A helical surface that mixes aromatic rings and leucines with charged and amide side chains poses a double problem: a binder must cover the nonpolar groups while leaving the polar ones with partners or water. The target here was such a surface on the flagellar protein FliJ from Gammaproteobacteria. All structures and binding effects were computed, and confirming them would take experiments.

Target sequence: MAESRAKRMQVVLSLAKKQEDEAANKLSQYREQLVLEQRQLVELRDYAAQYLNAQGALREGILAHELINYSSFIYRLNEACTEQEAKVARMTRLLESLQQQWRVKHQKRKSIEELIVRLQHEDNLIADKLLQKELDDLSAQQLQRQRDST

Starting 68-residue minibinder: SLASIASGGILNPEEKKAVRAQVKALKKAIKYYEKRLKVATKLAKPFVKEQISFLKAVVKRLERALKQ

In round 1, F47W enlarged a ring on the binder's third helix, and predicted binding was greatly reduced. Binder F47 had nestled among target L44, Y47, F73, R76, L77 and A80, with a backbone hydrogen bond to target Y47. The variant could not be placed reliably, possibly because an indole was too bulky for this mostly nonpolar pocket.

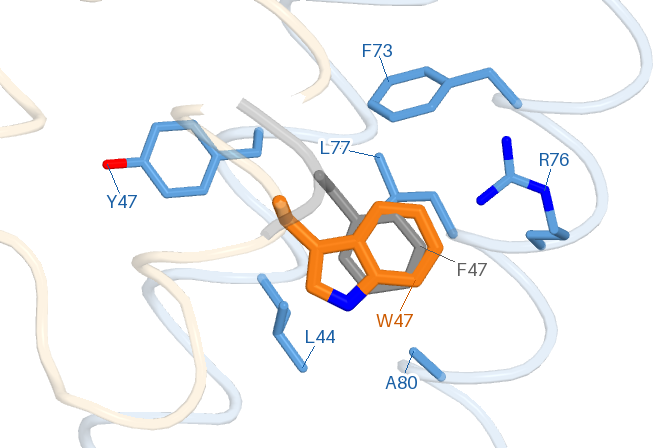
F47W is shown with the old side chain in gray, the new one in orange, and target L44, Y47, F73, R76, L77 and A80 in blue. Here and below, any dashes link polar atoms that lie close in one sampled model; the text counts only contacts that most of the models share.

Round 2 tried L26T/F47Y/E50L, which was predicted to weaken binding sharply. In the parent, L26 on the second helix touched target L58 and L63, while E50 on the third lay against target F73 and formed a salt bridge with R76. Leucine could not keep that charge pair, but with simultaneous edits and no dependable pose, the cause stayed unresolved.

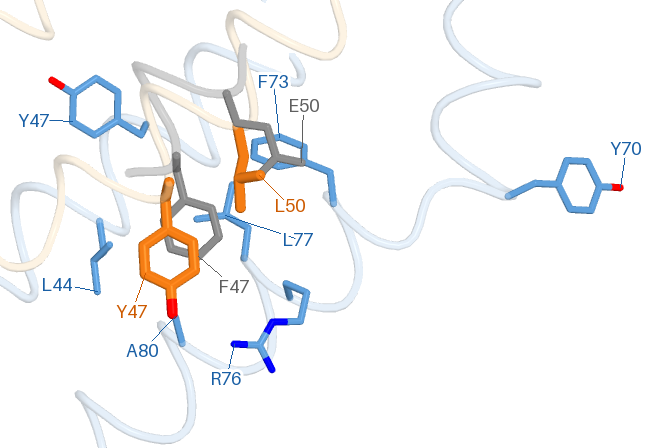
F47Y and E50L are shown near target Y47, F73, R76 and L77.

With F47M in round 3, predicted binding fell steeply. No trustworthy arrangement of the complex emerged. Methionine is nonpolar but flexible, so the pocket around target F73 and L77 seemed to need the flat shape of a phenyl ring as well as its hydrophobicity.

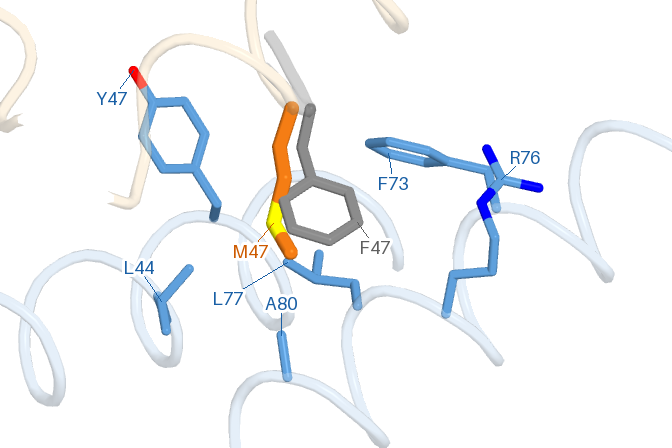
F47M is shown among target L44, Y47, F73 and L77.

Round 4, Y32W/V48I/E50D, greatly reduced predicted binding. Binder Y32 on the second helix had hydrogen-bonded to target Q50, and binder V48 on the third had rested on target Y47. The shorter aspartate may have struggled to reach target R76, but the binder's placement was too uncertain to tell.

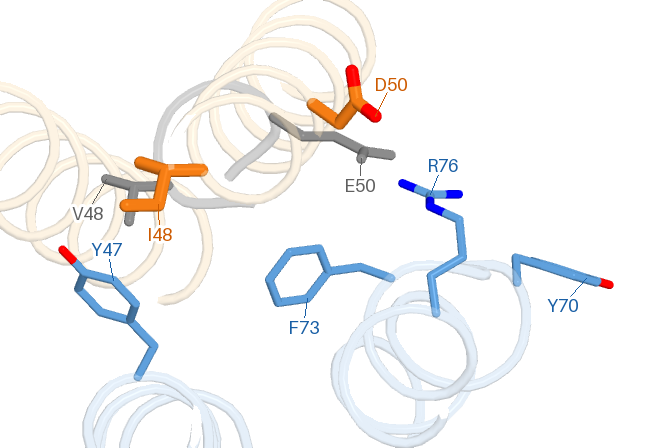
E50D and V48I are shown with target Y47, Y70, F73 and R76.

In round 5, F54D on the third helix improved predicted binding and was carried forward. Binder F54 had leaned on target E66, whereas the aspartate held no stable contact. Elsewhere, binder T41 gained backbone and side-chain hydrogen bonds to target E43, binder R36 lost its salt bridge to that glutamate, and binder F47 lost contact with target L44. The local contacts did not explain the gain.

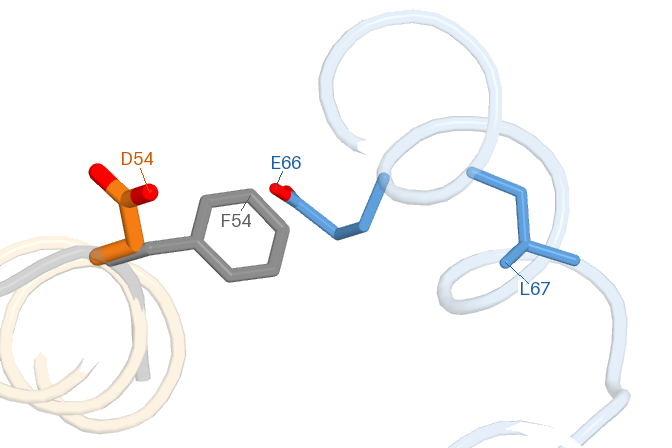
F54D is shown beside target E66 and L67.

Y32L/A40N/E50W, in round 6, was predicted to weaken binding severely. The edits removed the groups that had bonded to target Q50 and R76 and enlarged binder A40, a loop residue that only grazed target E43. Without a credible model of the complex, their effects could not be separated.

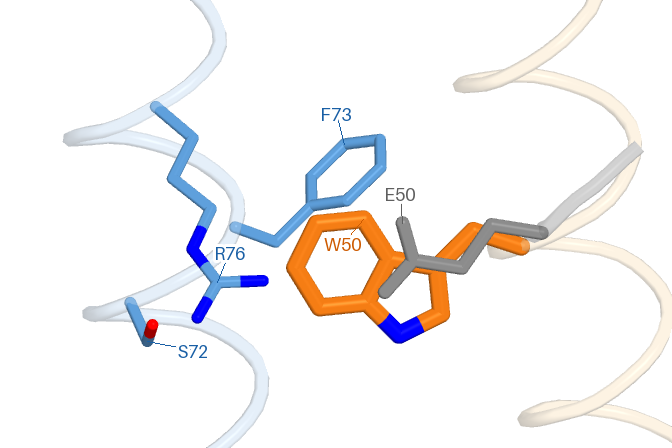
E50W is shown with target S72, F73 and R76.

Round 7 placed T41L in the loop between the second and third helices, and predicted binding improved. Leucine gave up threonine's side-chain hydrogen bond to target E43, kept the backbone bond and the packing against target Q40 and E43, and reached target R39. It probably covered more of the hydrocarbon stems of these polar residues. This variant became the parent.

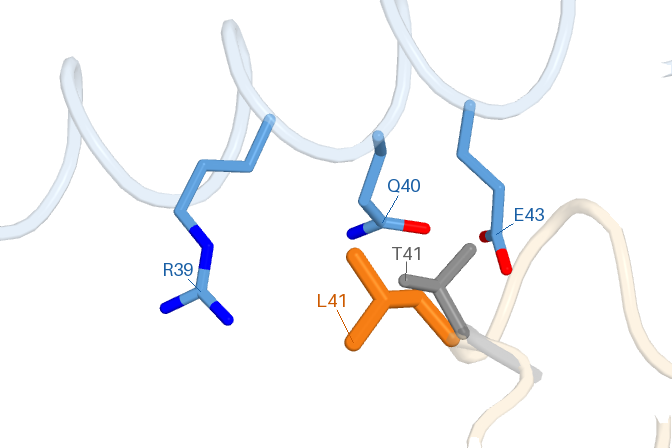
T41L is shown against target R39, Q40 and E43.

Round 8 tested F47Y alone, with a large reduction in predicted binding. The parent's ring sat against target Y47, F73, R76, L77 and A80, but the variant had no reliable docking position. Since tyrosine adds only a hydroxyl, the pocket likely lacked room or a polar partner for it.

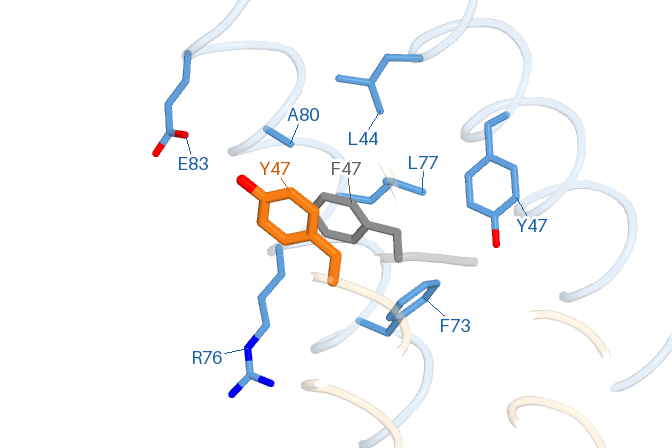
F47Y is shown with target residues including F73, L77, A80 and E83.

In round 9, Y33R on the second helix reduced predicted binding. Packing against target Y47 gave way to a salt bridge with target E60, and binder F47 regained target L44. The new charge pair apparently did not repay the loss of the tyrosine.

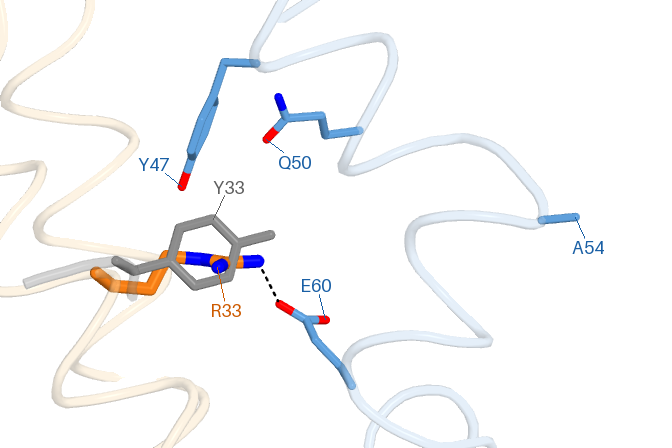
Y33R is shown near target Y47, Q50, A54 and E60.

Round 10 combined L26M/D54M/R61F and was predicted to weaken binding substantially. Binder M54 settled against target I68 and F73, and binder F61, on the third helix, against target L67, where the old side chains had made only glancing contact. Binder M26, however, lost leucine's hold on target L58. The added nonpolar contacts did not account for the result.

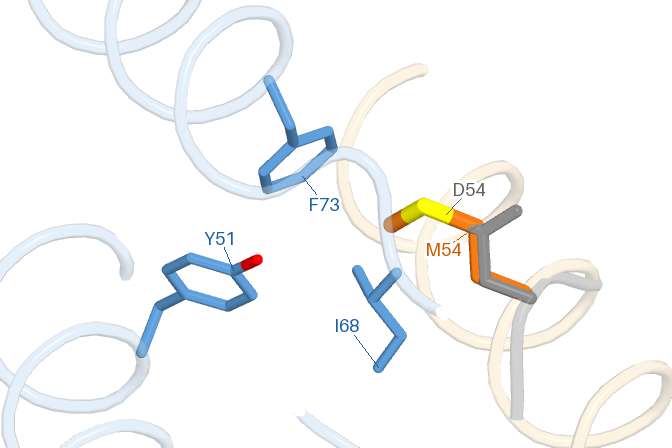
D54M is shown with target Y51, I68 and F73.

K42N/Q51I/R61S, all on the third helix, reduced predicted binding in round 11. Binder positions 42 and 61 had little target contact before or after. Binder I51 kept target Y51 and added F73, but lacked glutamine's hydrogen bond to target Y47. That tyrosine also lost its contacts with binder F47 while engaging binder R36 and A44, a rearrangement that may have been costly.

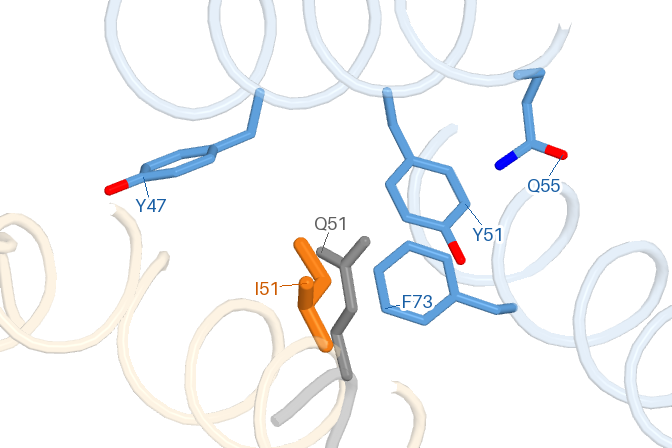
Q51I is shown among target Y47, Y51, Q55 and F73.

In round 12, L41V shortened the loop side chain, and predicted binding was reduced. Valine still touched target Q40 and E43 but lost R39 and the backbone hydrogen bond to E43. Binder Y33 and A44 also came away from target Y47 and E43, respectively. Valine is short and β-branched like threonine, suggesting that leucine's reach mattered.

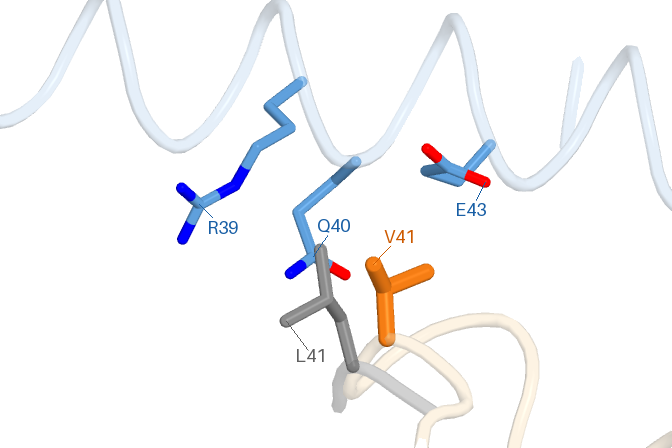
L41V is shown against target R39, Q40 and E43.

Round 13, Y33F, was predicted to weaken binding. Both rings lay against target Y47, and the deleted hydroxyl had no modelled hydrogen bond to the target, so the contacts left this loss unexplained.

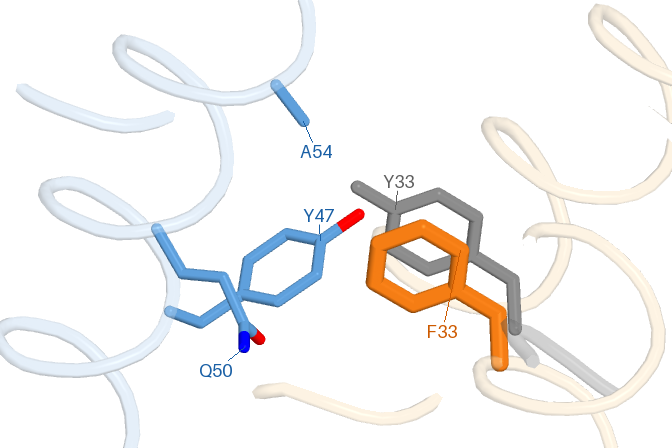
Y33F is shown near target Y47, Q50 and A54.

Round 14 introduced I5L/L43R/Q51M, and predicted binding declined. On the first helix, binder L5 loosened the contact with target L63. On the third, binder R43 retained target Q40 and L44, formed a salt bridge with E83 and hydrogen-bonded to Q84. Binder M51 added target F73 but lost the hydrogen bond to target Y47, which changed partners as in round 11. No single edit could be blamed.

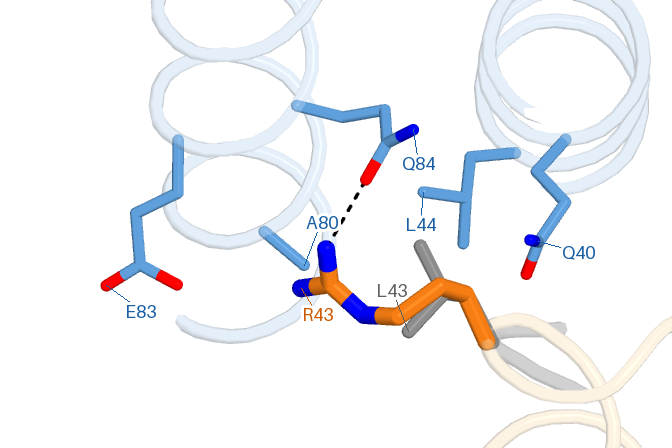
L43R is shown with target Q40, L44, A80, E83 and Q84.

In round 15, E50Y/Q51F/D54F was predicted to strengthen binding, giving a new parent. Binder Y50 stayed on target F73 without the salt bridge to R76. Binder F51 lost the hydrogen bond to target Y47 but spread across target Y51, A54, Y70 and F73, while the restored binder F54 met target I62, E66 and Y70.

The binder also shifted. Its A3 formed a backbone-to-backbone hydrogen bond with target E60, and its Y33 reached target Y51 and replaced binder Y32 and R36 in hydrogen bonding to target Q50. Binder F47 lost its backbone bond to target Y47. The new rings plausibly worked together against the target's aromatic patch, which could explain why phenylalanine fitted at position 54 now although its removal had helped earlier.

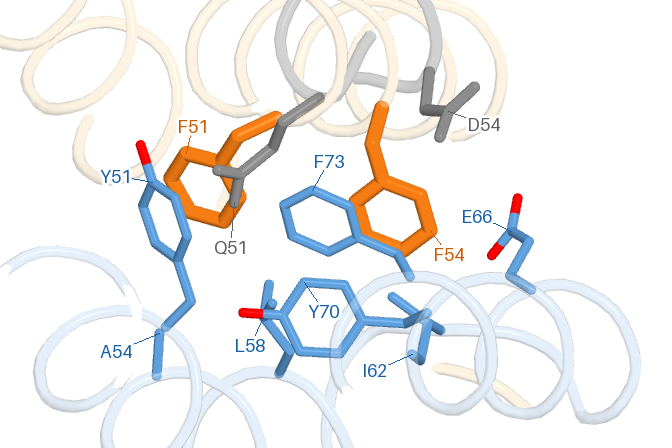
Q51F and D54F are shown with target Y51, A54, I62, E66, Y70 and F73.

Round 16 repeated Y33F, and predicted binding was essentially unchanged, so the parent was kept. The ring still covered target Y47 and Y51. Its hydrogen bond to target Q50 passed to binder Y32, and binder Q22 replaced A3 in bonding to the backbone of target E60. These exchanges may have offset the missing hydroxyl.

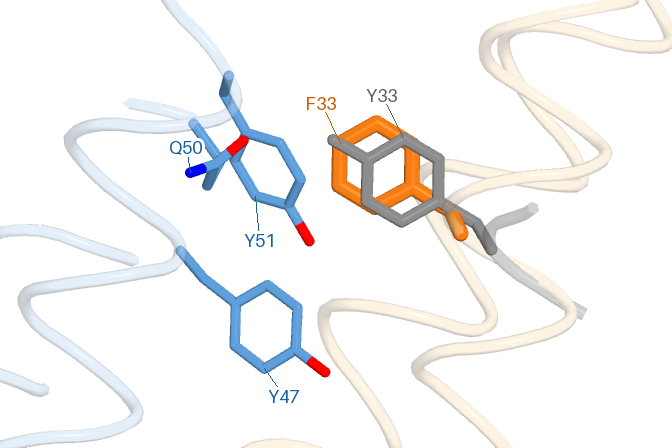
Y33F is shown near target Y47, Q50 and Y51.

The best design came from round 15 and carried T41L/E50Y/Q51F, with position 54 back at phenylalanine. Its predicted binding was greatly improved over the start, and its interface was modelled with confidence.

Final sequence: SLASIASGGILNPEEKKAVRAQVKALKKAIKYYEKRLKVALKLAKPFVKYFISFLKAVVKRLERALKQ

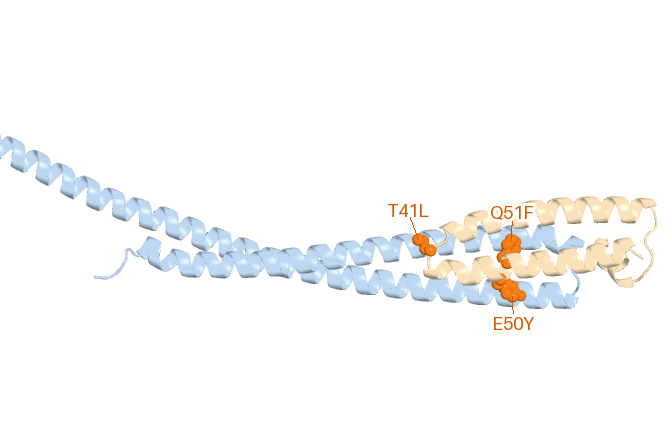
The final complex is shown with the target in pale blue, the binder in pale orange, and side chains that differ from the start as orange spheres.

Overall, the predictions favored phenylalanine at binder position 47, in the pocket formed by target L44, F73, R76, L77 and A80, and leucine at binder position 41, across target R39, Q40 and E43. They favored binder Y50, F51 and F54 as a group, around target Y51, Y70 and F73. Binder position 33 did best with a ring against target Y47, tyrosine being the safer choice. Binder R36 and R61 supplied salt bridges to target D46 and E66, and binder L43 lay against target Q40, L44 and Q84, though none was tested alone.

The predictions argued against tryptophan, tyrosine or methionine at binder position 47, short β-branched residues at 41, and arginine at 33. New salt bridges or extra nonpolar contacts did not by themselves ensure better predicted binding, which seemed to depend more on side chains shaped to fit their patch of the target.